Side-chain swaps in a minibinder against PapD

One tyrosine supplied the only aromatic ring at this site on PapD, a chaperone of P pilus assembly. Around it lay strands rich in valine, alanine and leucine.

Target sequence: MLKVISSGLLALLVSSAASANMFVDRSIVEFVAGQAPQQDIRVSNRGNDQMYVQVEVLDVLQPGTNEETREAVTNLADMTLLATPKQFVLPPQGERAVRLVALAEPGEVDQVYRVNVTPILPPLADTEASVVRVVVAYQLLVLVLPENPREDLVVTRDGNVLKFENRGNSYVLLADGQQCITENCSNLPTTRLYAGNSWEVELESSDVVASYRLTTFAGSRTVTW

Starting binder: MKIEVEAELDDDGKLTVKRVRIDGRDRDPVEIEVTRAGVAIADVEIDDGLIIRIIVIAIRLRP

Folding the sequences together gives this model.
């Protein structure tokens, strides 16, 4: 008696490795009142093939909340941050500056943008085989700080819960977080806490000493609780 | 920068990202988007605000 074993569902698992050929020289761009309203990022092609690059500015609404959205602006009359050029060619080993221009007056709080820098893919040709491609793009953070930035972070600890409230008008970056008992440490999550936002971190116990490196418009410092 | 991606493509053309590794380190995507066209996007936040967007494209032949 011949028994046939059949799989009812067959899925293809694919592992692919890729090297990123496109690079950017900055991850965050800040515009400060009274400074130049333009800054450049450099986009480079470290590969051996020509590429096309597209640049897109997104307005970030309700940044750092569960309601955060990222919305493209295509009408020039409505733009508050300009990126130029919006499309360009990078020859092999070439590089190009993309100029960011802050067009709007500073607001009462940080104005938050993302800038997509994306290789434009040619249309995929019809093929007889399965093809997997991996494309690497970047989304940069751009901030336009208020004219008079003010730091006002309220931190309270209730047992194993550490609570942060940003009552200032500009972000606080909480990074390099650690919780330690004596010399036994583990990491805490990183976040950028925008003006008016609150954030909680649950600690492993009420006995840990928690620390963060806090970065604002005014600089960085390490604080413990 | 070396990026390693493990993905699964099913018979319906749905592509799912299972694992992302950047320069030898496993990373947890902050966002994964899957489309019907065999495209999956995994966003990985690096350092203090850069997002690396990894776009995986698979084409499955019709019979």
């Amino acid at each position: 008696m011949l028994k046939v074993i059949s799989s009812g569902l067959l899925a293809l698992l694919v592992s692919s490795a890729a090297s990123a050929n496109m690079f950017v020289d900055r991850s965050i761009v800040e515009f400060v009142a009274g400074q130049a309203p333009q800054q450049d990022i450099r986009v480079s092609n470290r590969g051996n093939d020509q590429m096309y690059v597209q640049v897109e500015v997104l307005d970030v609404l309700q940044p750092g909340t569960n309601e955060e959205t990222r919305e493209a602006v295509t009408n020039l009359a409505d733009m508050t941050l300009l990126a130029t050029p919006k499309q360009f060619v990078l020859p092999p080993q070439g590089e190009r500056a993309v100029r960011l221009v802050a067009l709007a007056e500073p607001g009462e709080v940080d104005q938050v943008y993302r800038v997509n820098v994306t290789p434009i893919l040619p249309p995929l040709a019809d093929t007889e085989a399965s093809v997997v491609r991996v494309v690497v793009a970047y989304q940069l953070l751009v901030l336009v700080l208020p004219e008079n930035p003010r730091e006002d972070l309220v931190v309270t600890r209730d047992g194993n819960v550490l609570k942060f409230e940003n009552r200032g008008n500009s972000y606080v970056l909480l990074a390099d977080g650690q919780q330690c008992i004596t010399e036994n440490c583990s990491n805490l999550p990183t976040t950028r806490l925008y003006a008016g936002n609150s954030w909680e971190v649950e600690l492993e116990s009420s006995d840990v000493v928690a620390s963060y490196r806090l970065t604002t418009f005014a600089g960085s410092r390490t604080v413990t609780w | 920068m070396k990026i390693e991606v493990e993905a699964e493509l099913d018979d319906d053309g749905k592509l799912t990202v299972k694992r992302v590794r950047i320069d030898g380190r496993d990373r947890d995507p902050v966002e994964i988007e899957v489309t019907r066209a065999g495209v999956a996007i995994a966003d990985v936040e690096i350092d203090d605000g850069l997002i690396i967007r990894i776009i995986v494209i698979a084409i499955r032949l019709r019979p």

The binder's first strand paired with the target from Leu12 to Ala18, and its fourth from Val131 to Gln139, a stretch containing that tyrosine, Tyr138. All structures and outcomes here were computed, with no experiment to confirm them. Each step made swaps in the reference, meaning the best design so far, and only improvements were carried forward.

Step 1. The swaps were p.Asp48Met, p.Ile59Leu and p.Arg60Ser. Loop residues Asp48 and Arg60 had only grazed PapD, while fourth-strand Ile59 rested on target Leu124 and paired with Val131. Predicted binding afterwards was weaker. The binder sat differently, Met48 brushed target Val14, and positions 59 and 60 had no lasting contact. No single swap could be blamed.

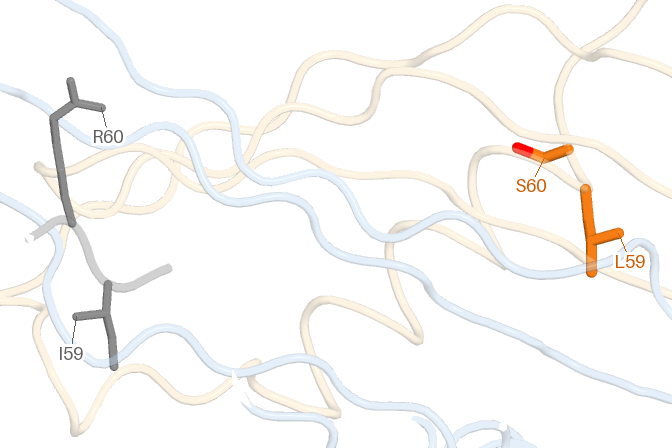
The p.Ile59Leu and p.Arg60Ser swaps, with the old binder overlaid on the new pose, old side chains gray, new ones orange and target residues (none close enough here) blue. These views use one predicted model apiece and draw its polar contacts as dashes; the description keeps to bonds found in a majority of the models.

Step 2. Next came p.Glu6Lys, p.Ala58Arg and p.Leu61Ala. Strand residues Glu6 and Ala58 had made glancing contacts, whereas loop residue Leu61 lay against target Thr127, Glu128 and Ala129. Compared with the reference, this binder lost predicted affinity. Ala61 packed against Ala129 alone, and the first strand slid two residues along the target, perhaps into a poorer fit.

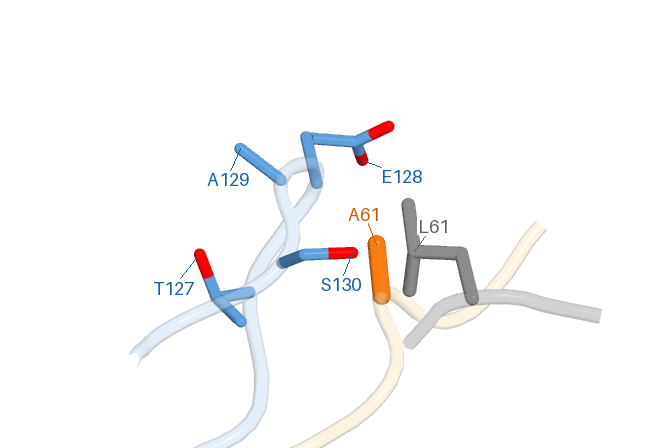
The p.Leu61Ala swap beside target Thr127, Glu128, Ala129 and Ser130.

Step 3. This step combined p.Ile3Val and p.Gly49Asn. First-strand Ile3 had paired with target Ala18 and touched Val136, while Gly49's loop backbone hydrogen-bonded to target Arg114. In sum, the prediction was a setback. Asn49 added contacts with target Ser27, Ile28, Leu141 and Arg192, but Val3 now paired with Ala20, a slip that may have outweighed them.

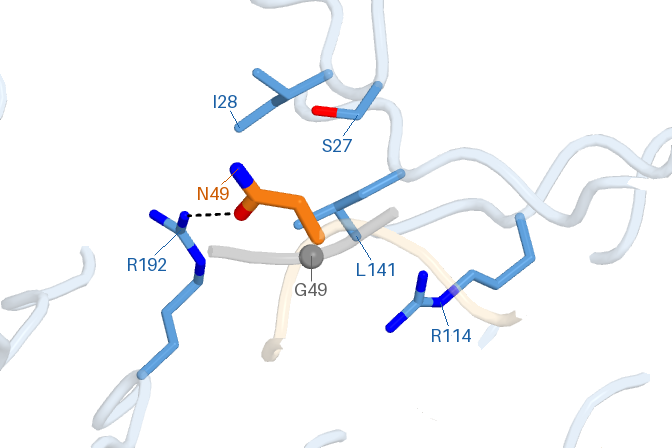
The p.Gly49Asn swap among target Ser27, Ile28, Arg114, Leu141 and Arg192.

Step 4. Here p.Asp48Met accompanied p.Leu50Ser and p.Ile59Val. Beside the lightly engaged Asp48, loop residue Leu50 had nestled against target Ser27, Tyr138 and Leu140; Ile59 touched Leu124. Modelled binding came out weaker. Met48 reached target Leu173 and Arg192, and Val59 held its place. Ser50 hydrogen-bonded to Ser27 but left Tyr138 and Leu140, so lost hydrophobic packing was a plausible cause.

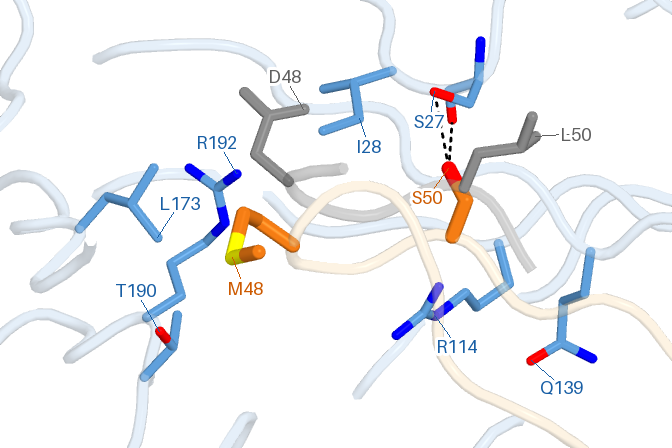
The p.Leu50Ser and p.Asp48Met swaps near target Ser27, Leu173 and Arg192.

Step 5. On its own, p.Arg60Ser replaced an arginine that had skimmed target Leu12 and Ser130. Relative to the reference, predicted affinity was about unchanged. Ser60 still brushed Ser130, suggesting that the arginine contributed little and that step 1's loss involved the other swaps.

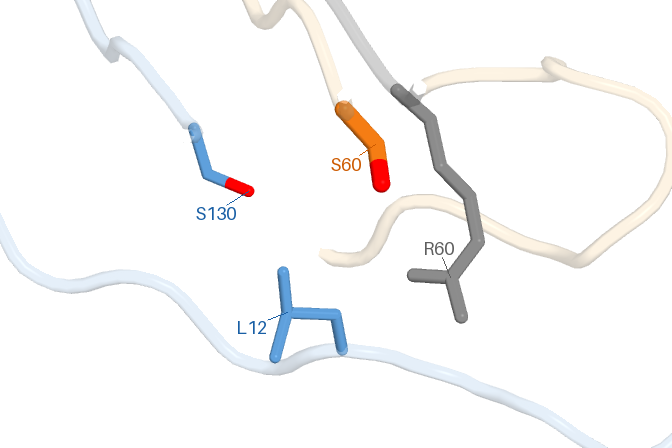
The p.Arg60Ser swap with target Leu12 and Ser130.

Step 6. The swaps p.Glu6Asp, p.Leu9Ile and p.Ile51Glu altered both pairing strands. Glu6 had grazed target Val14 and Ser15, binder Leu9 paired with Leu12, and Ile51 lay against Arg114 and Gln139, pairing with the latter. The computed verdict was a large setback. No reliable binding arrangement emerged, so contacts could not explain it, although aspartate and glutamate generally favor strands less than the residues they replaced.

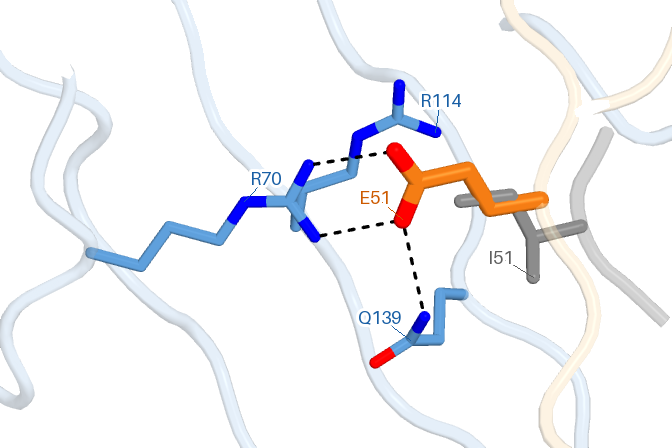
The p.Ile51Glu swap near target Arg70, Arg114 and Gln139.

Step 7. Tried alone, p.Ile3Val trimmed one carbon from the side chain touching target Val136. Binding after this swap was predicted to be weaker. The binder's placement became uncertain, hinting that in this reference the strand was sensitive to small packing changes.

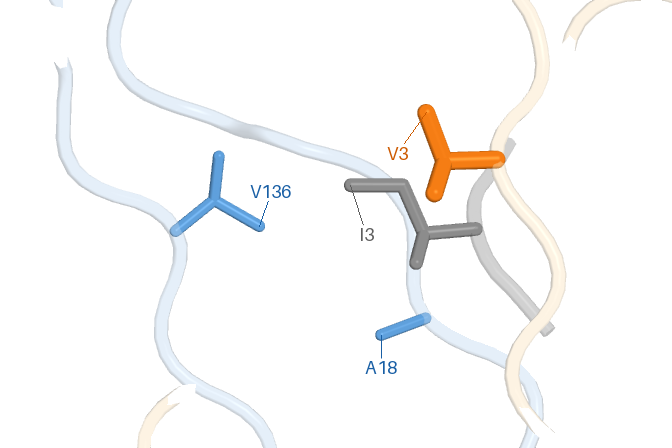
The p.Ile3Val variant overlaid on the earlier pose, with target Ala18 and Val136.

Step 8. This step joined p.Glu6Thr, p.Glu31Gln and p.Gly49Asn. Glu6 had skimmed target Ser15, loop residue Glu31 had no regular partner, and Gly49 bonded to target Arg114. Against the reference, this binder gained predicted affinity and took its place. Thr6 hydrogen-bonded to Ser15, while Asn49 kept Arg114, leaned on target Ser27 and Ile28, and hydrogen-bonded to Arg192. Gln31 stayed unengaged. Matching polar groups probably helped, though the credit could not be divided.

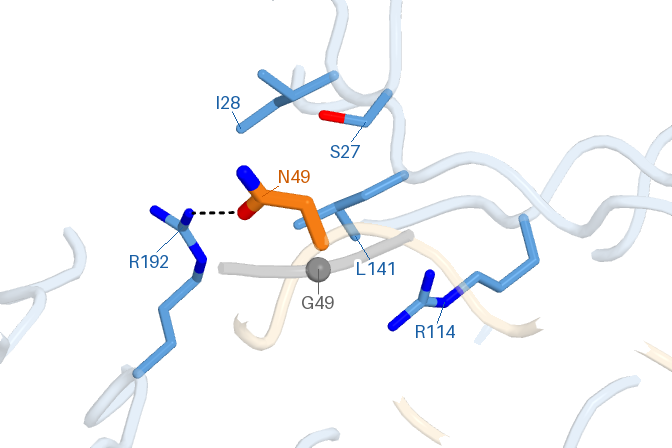
The p.Gly49Asn swap with target Ser27, Ile28, Arg114, Leu141 and Arg192.

Step 9. Next were p.Asp12Ser and p.Ile57Trp. Loop residue Asp12 had lacked a consistent contact, while fourth-strand Ile57 paired with target Arg133. Overall, the prediction was a major setback. The complex could not be modelled with confidence; tryptophan's bulky rings may not have fitted.

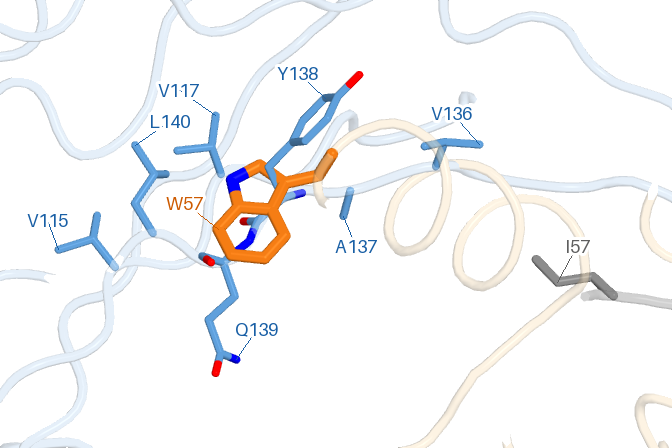
The p.Ile57Trp variant overlaid on the earlier pose, near target Val115, Val117 and Tyr138.

Step 10. With p.Ile51Pro, proline replaced the residue that touched target Arg114 and paired with Gln139. Expected binding was far weaker. No dependable pose remained. Proline lacks a backbone amide hydrogen and distorts strands, so it probably disrupted the pairing.

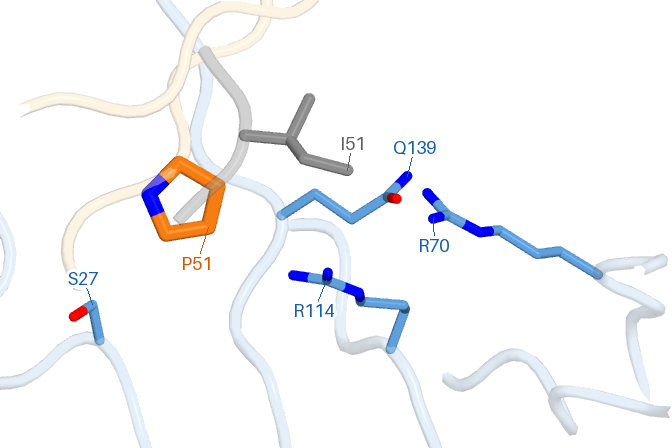
The p.Ile51Pro swap beside target Ser27, Arg70, Arg114 and Gln139.

Step 11. The swaps were p.Ala7Val, p.Arg53Lys and p.Ile54Gly, all in strands. Ala7 had paired with target Val14 and Arg53 with Ala137, while Ile54 grazed Val134 and Val135. Beside the reference, this binder showed a large loss of computed affinity. Its position was unresolved. Flexible glycine may have loosened the fourth strand, but no swap was isolated.

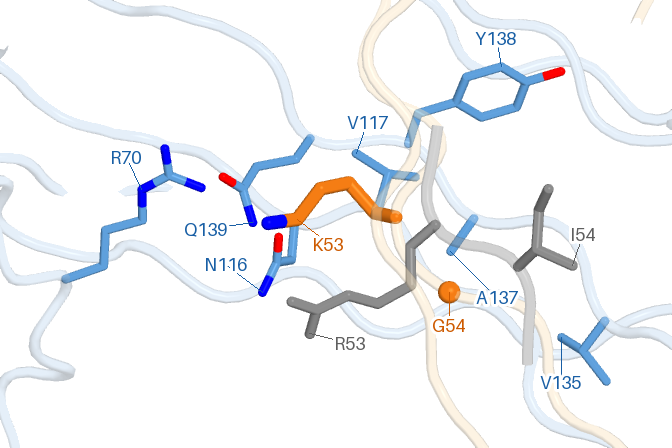
The p.Arg53Lys and p.Ile54Gly swaps overlaid on the earlier pose, near target Arg70, Val135 and Ala137.

Step 12. The lone swap p.Pro29Phe changed a loop residue with no persistent target contact. The predicted result was an improvement, giving a new reference. Phe29 found no partner either, although binder Asp11 now touched target Leu9. The contacts offered no clear explanation, and the effect may have been indirect.

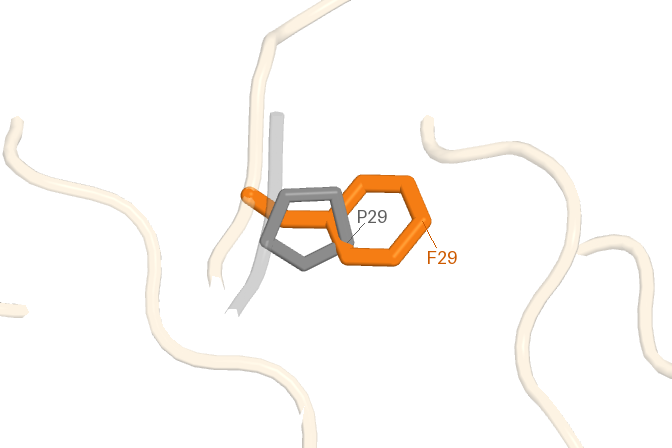
The p.Pro29Phe swap, with no target residue near enough to draw.

Step 13. Here p.Ile3Val came with p.Ile41Val. Ile3 had still engaged target Ala18 and Val136, while third-strand Ile41 had no stable contact. Predicted binding was stronger, and both swaps entered the reference. Val3 kept both partners and Val41 remained unengaged; binder Ile59 gained packing against target Val131, while Glu4 left Ala17. Given step 7, valine's effect at position 3 apparently depended on Val41 or the swaps already adopted.

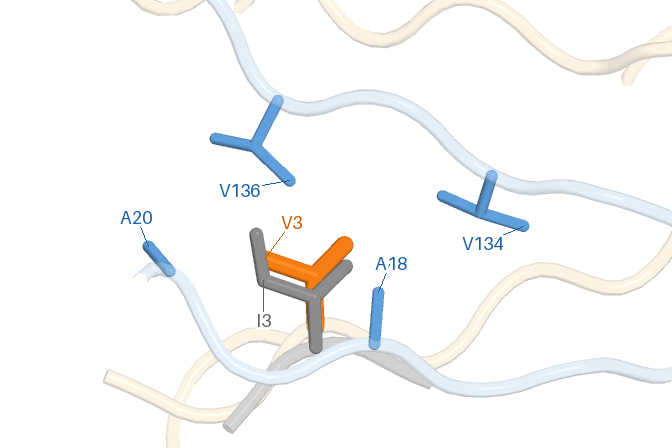
The p.Ile3Val swap among target Ala18, Ala20, Val134 and Val136.

Step 14. This step paired p.Asp43Leu with p.Ile59Asn. Third-strand Asp43 had formed a salt bridge with target Arg70, and Ile59 pressed against Leu124, Val131 and Arg133. Compared with the reference, modelled affinity fell. Leu43 lost the bridge and Asn59 kept only its backbone pairing. Either loss could have been responsible, despite new contacts elsewhere.

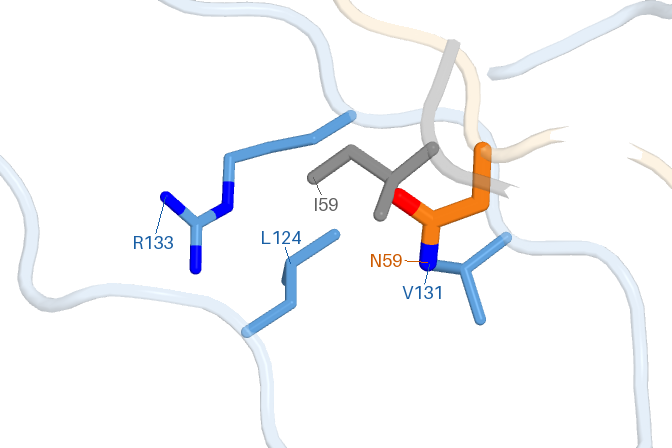
The p.Ile59Asn swap beside target Leu124, Val131 and Arg133.

Step 15. The swap p.Ile55Glu changed a fourth-strand residue that met target Val135 through both backbone and side chain. In short, a setback was predicted. Glu55 retained only the backbone bond, and binder Ile59 lost some packing too. A carboxylate was probably a poor neighbor for the nonpolar valine.

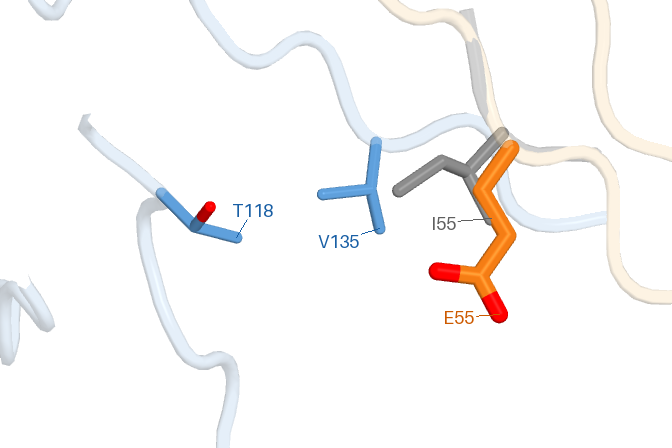
The p.Ile55Glu swap with target Thr118 and Val135.

Step 16. Next came p.Leu9Thr and p.Arg53Tyr. Binder Leu9 had paired with target Leu12, and Arg53 with Ala137, close to the target's similarly charged Arg70. Computed binding was much weaker. Both pairings survived, and Tyr53 touched Ala137 and hydrogen-bonded to target Gln139. However, binder Met1, Val3 and Asp48 lost packing, which may have outweighed any relief of charge repulsion.

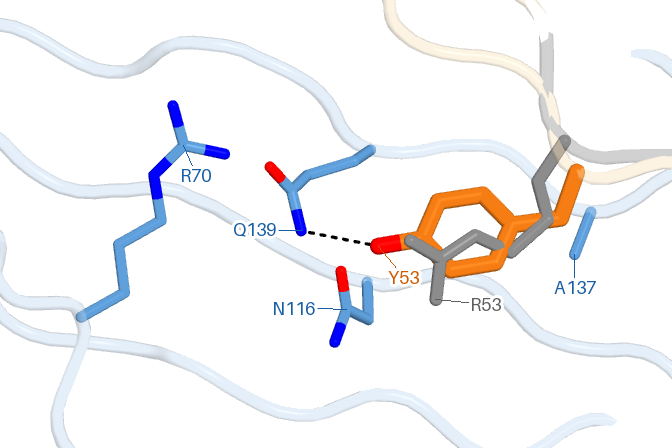
The p.Arg53Tyr swap among target Arg70, Asn116, Ala137 and Gln139.

Step 17. With p.Ile55Arg, a positive side chain replaced the isoleucine resting on target Val135. Relative to the reference, predicted affinity dropped sharply. No trustworthy pose emerged. Together with step 15, this suggested that neither charge suited the position.

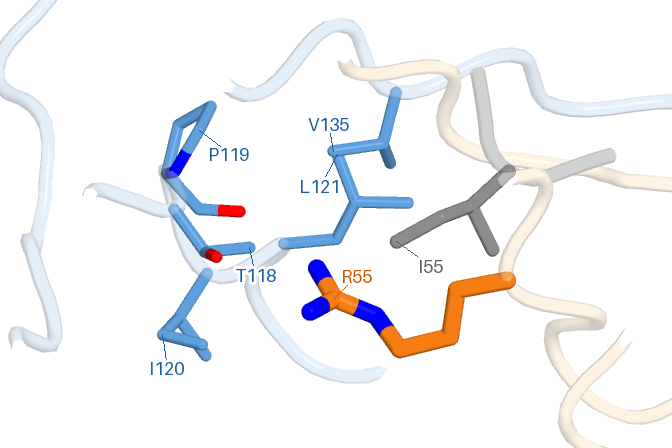
The p.Ile55Arg variant overlaid on the earlier pose, near target Thr118, Ile120 and Val135.

The best design came from step 13 and carried p.Ile3Val, p.Glu6Thr, p.Pro29Phe, p.Glu31Gln, p.Ile41Val and p.Gly49Asn. It was predicted to bind far better than the start, with a confidently modelled interface.

Final binder: MKVEVTAELDDDGKLTVKRVRIDGRDRDFVQIEVTRAGVAVADVEIDDNLIIRIIVIAIRLRP

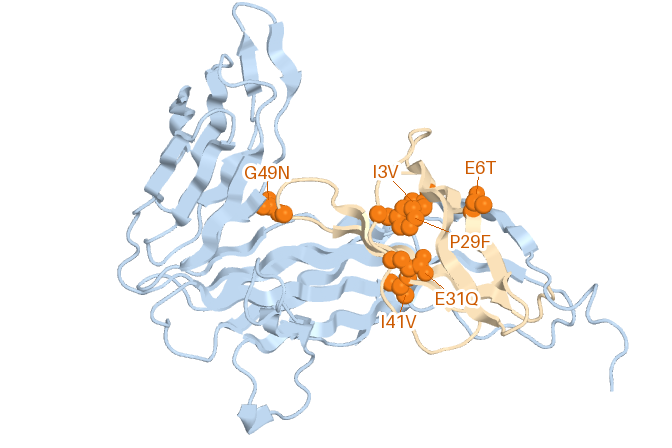
The final complex, with the target pale blue, the binder pale orange and side chains that differ from the start as orange spheres.

The predictions favored a binder with two intact pairing strands: positions 3, 5, 7 and 9 along target Ala18 to Leu12, and 51, 53, 55, 57 and 59 along Gln139 to Val131. They preferred aliphatic side chains at binder positions 51 and 57, at 50 against target Tyr138 and Leu140, at 55 against Val135, and at 59 against Leu124, though only 51 and 55 were tested singly. Position 3 covered target Val136 with isoleucine or valine, depending on context.

The favored design also matched polar groups, with binder Thr6 meeting target Ser15, Asn49 meeting Ser27 and Arg192, and Asp43 meeting Arg70. The predictions argued against proline at 51, charge at 55 and, less directly, glycine at 54, tryptophan at 57 or small polar residues at 50 and 59. Extra hydrogen bonds were no guarantee of better predicted binding when a strand slipped or hydrophobic packing was lost.